User: How can a nanobody grip a surface that mixes oily side chains, which favor burial, with charged ones, which need water or a partner? The target is 4'-phosphopantetheinyl transferase from Agromyces atrinae.

Target sequence: MSRMPLRLPRGVHVSARDSPGDRALDLLTPAERTRFDDETPARAARFLLGRFTLRALALDVTGAPLESIIVRAACPHCGREHGRPRVELANGRRMTASLSFHGGLAVAAVDVGDRPLGIDVSAATLTHDQAAGVEAVLGGPLRDPARAWRAAEATLKADGRGLDRDPTGVRHVLGGTRLDGHRYRVVDRELSPGIRLAVARGRRPG

Starting nanobody, numbered sequentially: QVQLVESGGGLVQAEGSLRLSCLVSGDTSNAVGMGWYRQAPGKQREFVARIDFQGSASYADSVRGRFTISKDNSKKTLYLQMGSLQPEDTAVYYCRLLMAPDYWGQGTQVTVSS

Structure prediction before any mutation:
């Protein structure tokens, strides 16, 4: 599916794919191609699928031709292609983006409002031991340990800061999460049977 | 009882590579993830990389793209492949098992010379 009919925060769009399109390699920028060439075959395939999924979603949302859609993930410290992704269009529009993978599936999200955005996709259920572990780490009991964990992971991705960040630093509040003084709206939706998606969306800096 | 033993540290020149290992023993059925942290002299311990029970990896911005976290469940071993090492990567690297209570290894020294 190129775009999912899910109830999402305003301006957020999501799609999922399990295979890249025929021209996926041709769409990579030189920086992306360098990263693709430097990865193991399995990681390269995952990278390619993710970058195509973002471009396909951007086409679906905006109507911009695939060839004109740029995915930039320049690291703010070194400029290399390993930072958080953002979509850029020829007309100057920018959209924050997030990727998450589950099995052979790539799930992409964009926010047309260019706000902090993170997603996490995972199995809907945990084993008893995993659920007990999550409750112990986050401070249980929890009504839905898997949901709490997805919300924390999505929040960490939306936040993007590199300081001592793990799920235990995320505080759960009504309608979302908090991390280091920043608030995130979080929704959790069924993506497919047995697989759920968390979406965390912050406020524009500024 | 859970034990974590790091190895693979040492002295390396800038732009060099190292692979750290963390051997895990004991009952880890309640663990929700494993990770690497580091502490440079005079600084607070900082996050480096984490892999959760579903295989999802996260990285500090300062190491993203240069370091790769992985695990081998059959060997009960967590790895950190470190490439393009710089002098600012010099630190004691700690393996952490995220559970309650959490567990830490004793650390392994990585020194990157210019």
């Amino acid at each position: 599916m190129s775009r999912m009919p899910l109830r999402l925060p305003r301006g957020v769009h999501v799609s999922a794919r399990d295979s890249p399109g025929d021209r996926a390699l041709d769409l990579l920028t030189p920086a992306e191609r360098t990263r693709f060439d430097d990865e193991t075959p399995a990681r390269a395939a995952r990278f390619l699928l993710g970058r195509f999924t973002l471009r396909a979603l951007a086409l679906d949302v905006t109507g911009a031709p695939l060839e004109s859609i740029i995915v930039r993930a320049a690291c703010p410290h070194c400029g290399r292609e390993h930072g958080r992704p953002r979509v850029e269009l020829a007309n100057g529009r920018r959209m924050t983006a997030s990727l998450s993978f589950h099995g052979g599936l790539a799930v992409a999200a964009v926010d047309v409002g260019d706000r902090p955005l993170g997603i996490d996709v995972s199995a809907a259920t945990l084993t008893h031991d995993q659920a007990a572990g999550v409750e112990a780490v986050l401070g249980g009991p929890l009504r839905d340990p898997a949901r709490a964990w997805r919300a924390a992971e999505a929040t960490l991705k939306a936040d993007g800061r590199g300081l001592d960040r793990d799920p235990t630093g995320v505080r759960h509040v009504l309608g979302g999460t908090r991390l280091d003084g920043h608030r995130y709206r979080v929704v959790d939706r069924e993506l497919s049977p047995g697989i759920r998606l968390a979406v965390a969306r912050g406020r524009r800096p500024g | 009882q859970v034990q974590l033993v790091e190895s693979g540290g040492g002295l390396v020149q800038a732009e060099g590579s190292l692979r750290l290992s963390c051997l895990v023993s004991g009952d880890t059925s309640n663990a929700v993830g494993m990770g690497w942290y580091r502490q440079a002299p005079g600084k607070q311990r900082e996050f480096v990389a984490r892999i959760d029970f579903q295989g999802s990896a996260s990285y500090a911005d300062s190491v993203r793209g240069r370091f790769t976290i992985s695990k081998d469940n059959s060997k009960k071993t967590l790895y950190l492949q470190m490439g393009s090492l710089q002098p600012e990567d010099t630190a004691v690297y700690y393996c952490r098992l995220l559970m309650a209570p959490d567990y830490w290894g004793q650390g392994t020294q990585v020194t990157v010379s210019s």

Reply: It has to match both shape and charge. All structures and binding changes here are a computational model's predictions, not observations. Each candidate is compared with the parent, the best design so far.

User: Is the binder substitution R96P predicted to strengthen binding?

Reply: No, predicted binding gets much weaker. In CDR3, R96 forms a salt bridge with the target's D166, while the proline candidate has no reliable pose. Proline removes the charge and constrains the backbone, and both may matter.

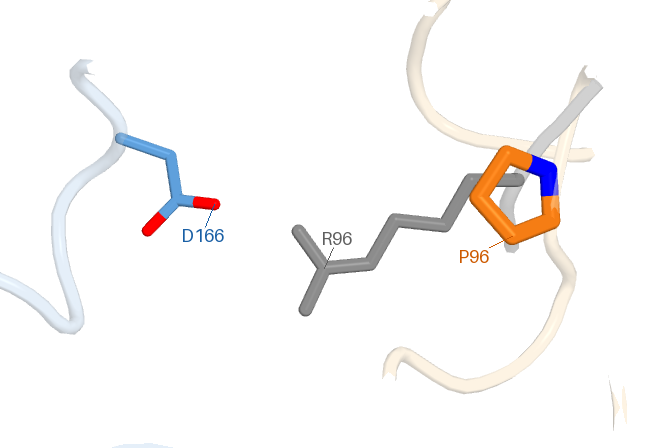
R96P overlaid on the parent's pose near D166, with the old side chain gray, the new one orange and target residues blue. Each close-up shows one of several predicted models, with close polar atoms joined by dashes; a bond that most other predictions lack is treated as absent in the text.

User: Is F53K tolerated without loss of predicted affinity?

Reply: No, it suffers a large loss. F53, in CDR2, rests against the target's L126, Q130, V134 and W149. With lysine, the binder cannot be placed confidently, probably because a charge suits this mostly nonpolar patch poorly.

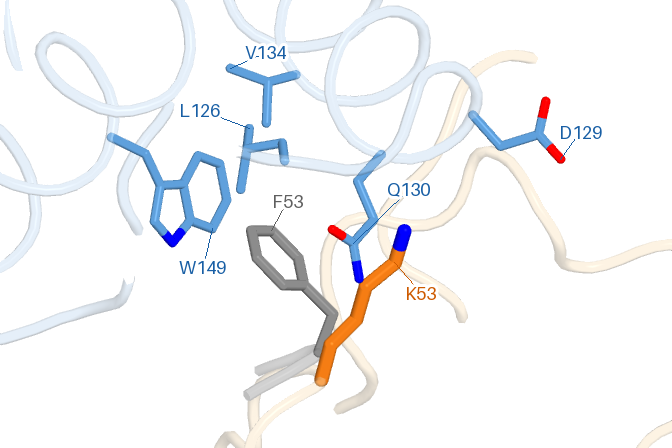
F53K overlaid on the parent's pose beside target L126, D129, Q130, V134 and W149.

User: Describe the change in predicted affinity from R50G.

Reply: It falls sharply. This CDR2 arginine forms a salt bridge with the target's E153, hydrogen bonds to the backbone of R165 and lies against P167. Glycine has no side chain for these jobs, which likely explains why no dependable pose emerges.

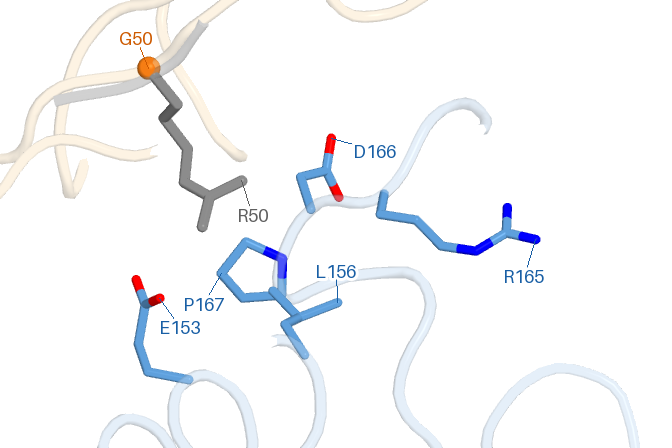
R50G overlaid on the parent's pose near target E153, L156, R165, D166 and P167.

User: Does L98P strengthen the modelled hold on the target?

Reply: No, modelled binding gets weaker. L98 in CDR3 grazes the target's V137 and W149, and proline grazes only V137. The binder's D61 gains a salt bridge with target R165, but its A100 leaves target A136. Proline may be bending the loop unfavorably.

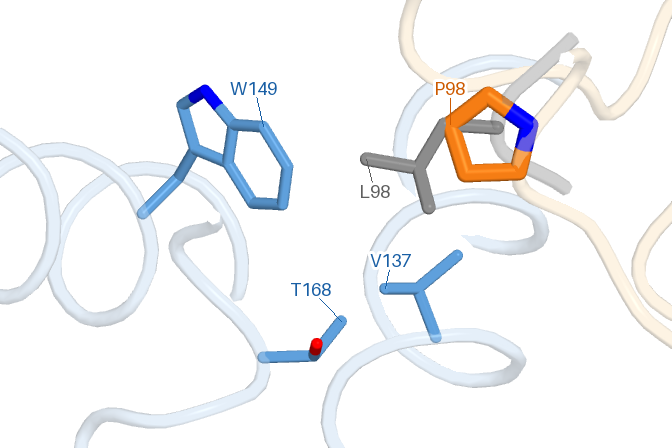
L98P with target V137, W149 and T168.

User: Is F53V tolerated, according to the predictions?

Reply: No, predicted affinity drops. Valine keeps contact with the target's Q130 but no longer reaches L126, V134 or W149. Being nonpolar seems insufficient here without the ring's size.

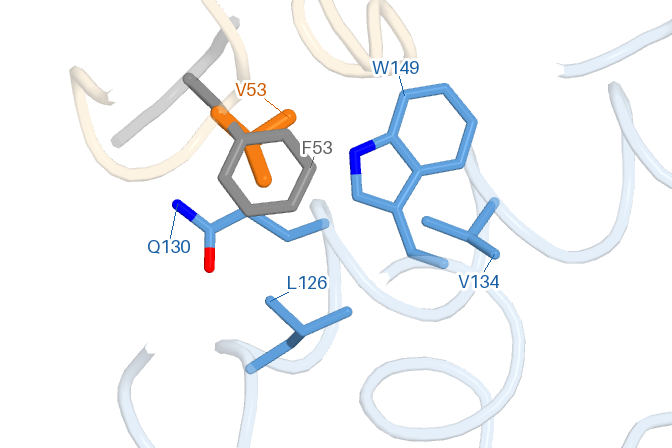
F53V with target L126, Q130, V134 and W149.

User: What happens to predicted affinity with A100S?

Reply: It holds about steady. Either small side chain at this CDR3 position sits against the target's A136. The binder also gains contacts, D52 with target W149 and L98 with target P167, without a clear benefit. The parent remains the starting design.

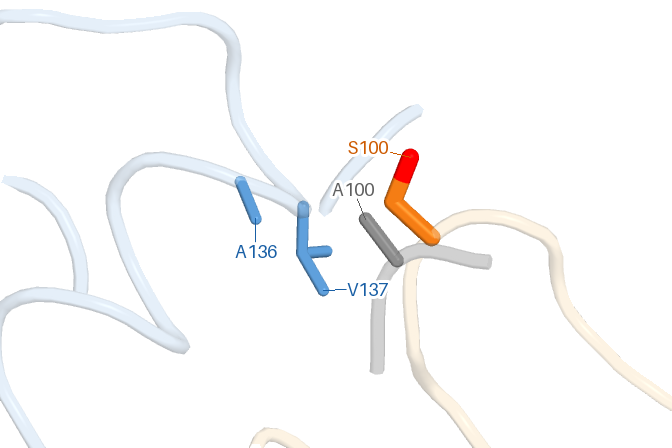
A100S with target A136 and V137.

User: Is L98V expected to strengthen binding?

Reply: No, predicted binding stays roughly where it was, so leucine is retained. Valine still brushes the target's V137 but misses W149, and the binder's Q54 loses its hydrogen bond to the backbone of target A123. Shortening is tolerated, which suggests proline's problem is its backbone constraint.

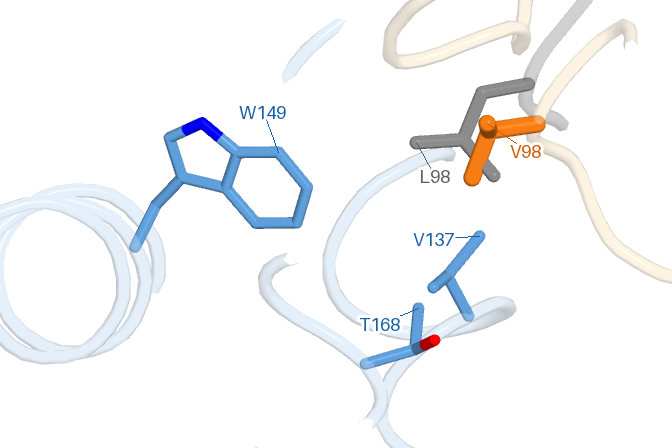
L98V with target V137, W149 and T168.

User: Is N30T tolerated without loss of computed affinity?

Reply: Yes, and computed affinity even improves. Both residues at this CDR1 position only skim the target's D129, A132 and G133, while the binder's L98 gains contact with target P167. The local contacts don't explain the gain, though branched threonine might steady the loop. This candidate becomes the parent.

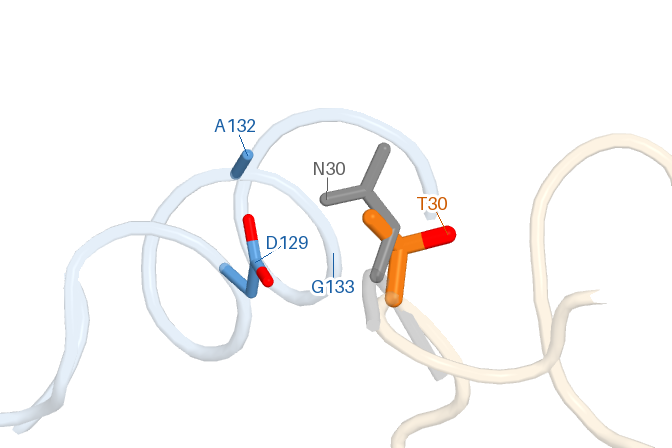
N30T with target D129, A132 and G133.

User: How does predicted affinity respond to V32L?

Reply: It falls. Leucine touches the same target residues as the CDR1 valine: G133, V134, V137 and W149. Elsewhere, the binder's D52 loses a hydrogen bond to W149 and its L98 leaves V137 and P167, although its D61 gains a backbone hydrogen bond with target H82. The extra bulk may displace the binder from a snug fit.

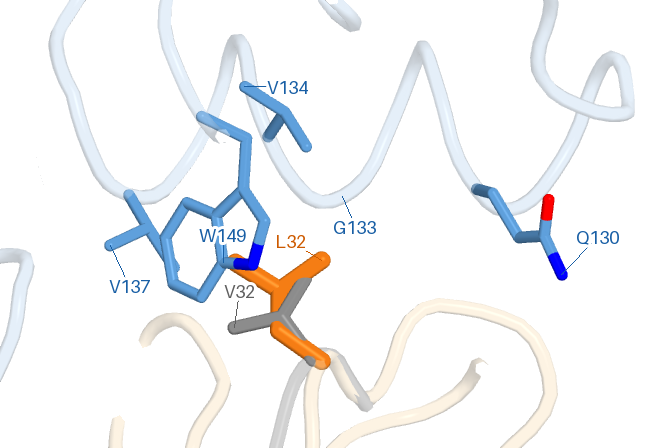
V32L with target Q130, G133, V134, V137 and W149.

User: Does F53D strengthen predicted binding?

Reply: No, it becomes far weaker, with no trustworthy pose. Aspartate puts a short, charged group where the ring meets the target's L126, Q130, V134 and W149. Both charges fare worse than valine, suggesting that this patch needs nonpolar character as well as size.

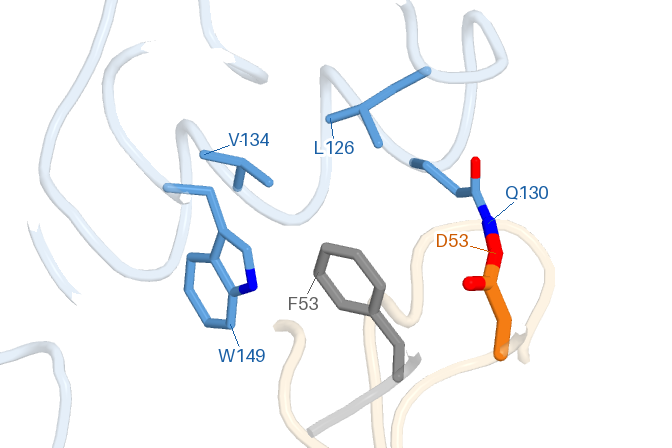
F53D overlaid on the parent's pose beside target L126, Q130, V134 and W149.

User: Is G33I tolerated in the model?

Reply: Yes, and predicted affinity rises. The CDR1 glycine has no consistent target contact, whereas isoleucine nestles against the target's W149 and P167, apparently filling a vacant nonpolar space. The binder's L98 gives up P167, and its R64 no longer sits near the like-charged target R84. The new parent carries N30T/G33I.

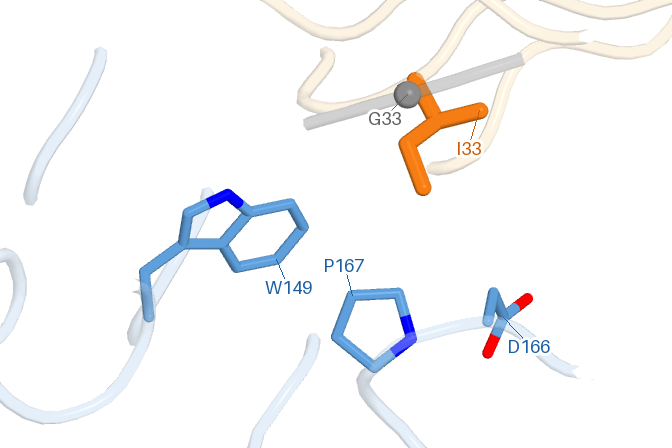
G33I with target W149, D166 and P167.

User: Describe the predicted effect of R96E on affinity.

Reply: Predicted affinity falls. The salt bridge with the target's D166 disappears and glutamate finds no lasting partner, though the binder's R64 gains a hydrogen bond to target H82. Together with the proline result, this points to a preference for positive charge opposite D166.

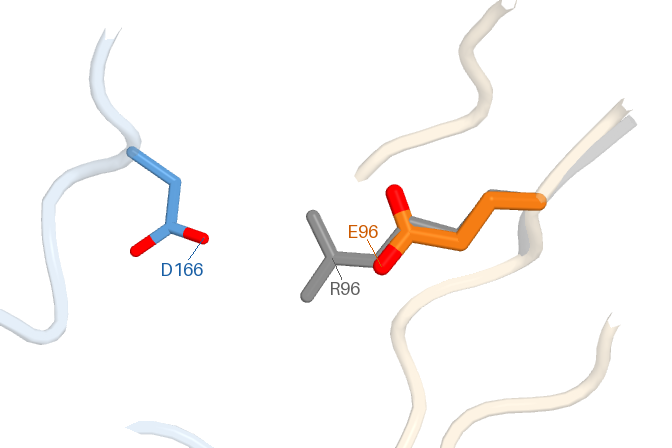
R96E with target D166.

User: Is M99S predicted to tighten the binder's hold?

Reply: No, predicted binding weakens. Methionine and serine both make only glancing contact from CDR3 with the target's V137, so the contacts leave the loss unexplained. Methionine might help support the loop's shape.

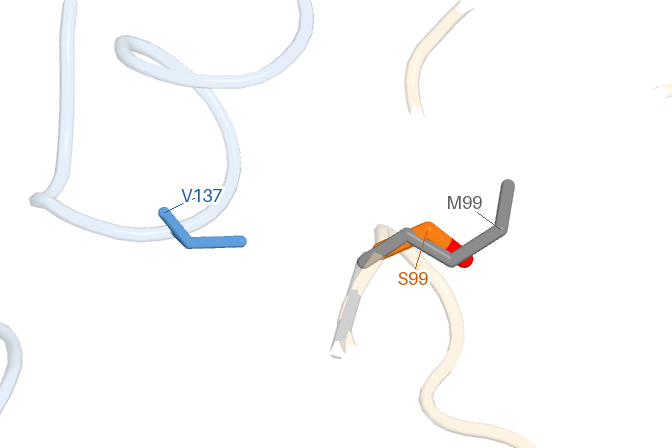
M99S with target V137.

User: Is D52T tolerated without a predicted loss?

Reply: No, the predicted loss is large. D52 in CDR2 lies near the target's E153, a like charge. Threonine removes that pairing and rests on W149, while the binder's I33 gains contact with target V137 and its R64 a hydrogen bond to target H82. These changes look favorable and don't account for the result. Aspartate may organize CDR2, perhaps by positioning the binder's R50.

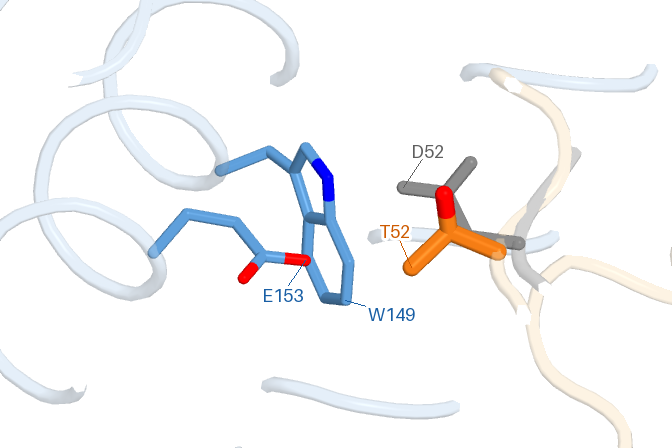
D52T with target W149 and E153.

User: What change in predicted affinity follows from I33T?

Reply: It falls steeply. Threonine keeps the target's W149 but loses P167. The binder's S29 also leaves target D129, and its V32 leaves G133 and V134. New contacts, from binder A31 to D129 and M99 to A136, plus a backbone hydrogen bond between binder A100 and A136, do not compensate. A smaller, polar side chain seems to suit this space poorly and to shift CDR1.

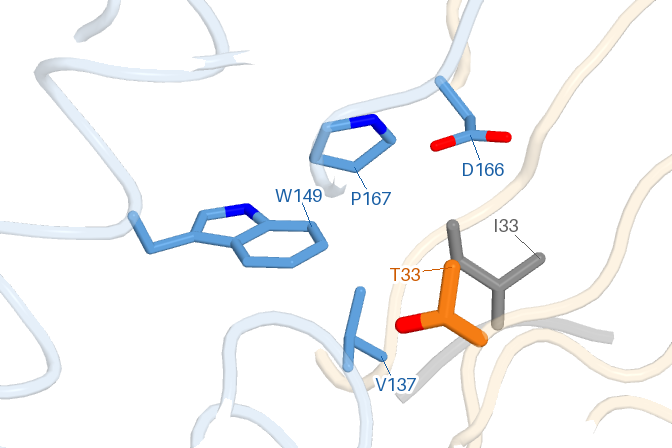
I33T with target V137, W149, D166 and P167.

User: Which design comes out best overall?

Reply: The one carrying N30T/G33I. It is predicted to bind far better than the start, with moderate confidence in the modelled interface.

Its sequence is: QVQLVESGGGLVQAEGSLRLSCLVSGDTSTAVIMGWYRQAPGKQREFVARIDFQGSASYADSVRGRFTISKDNSKKTLYLQMGSLQPEDTAVYYCRLLMAPDYWGQGTQVTVSS

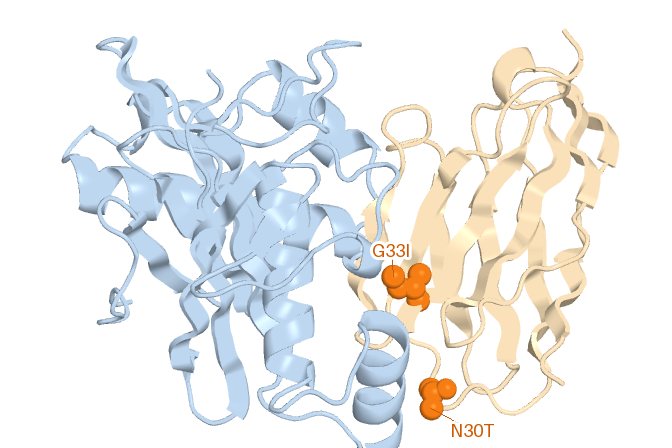
The final complex, with the target pale blue, the binder pale orange and the side chains that differ from the start as orange spheres.

User: What does this target want from a binder?

Reply: The predictions favor a closely fitted nonpolar cluster around the target's W149. On the binder, that means compact valine at 32, isoleucine at 33 reaching target P167, and a large hydrophobic ring at 53. They also favor arginines at 50 and 96, paired with the target's E153 and D166.

Threonine at binder position 30, aspartate at 52 and methionine at 99 are preferred for reasons the contacts don't reveal. There is some freedom at the edge, where 98 accepts valine and 100 accepts serine.

The predictions argue against charge or a small side chain at 53, leucine at 32, threonine at 33, proline at 96 or 98, and giving up either salt bridge. They also caution against replacing D52 merely because it sits near a like charge.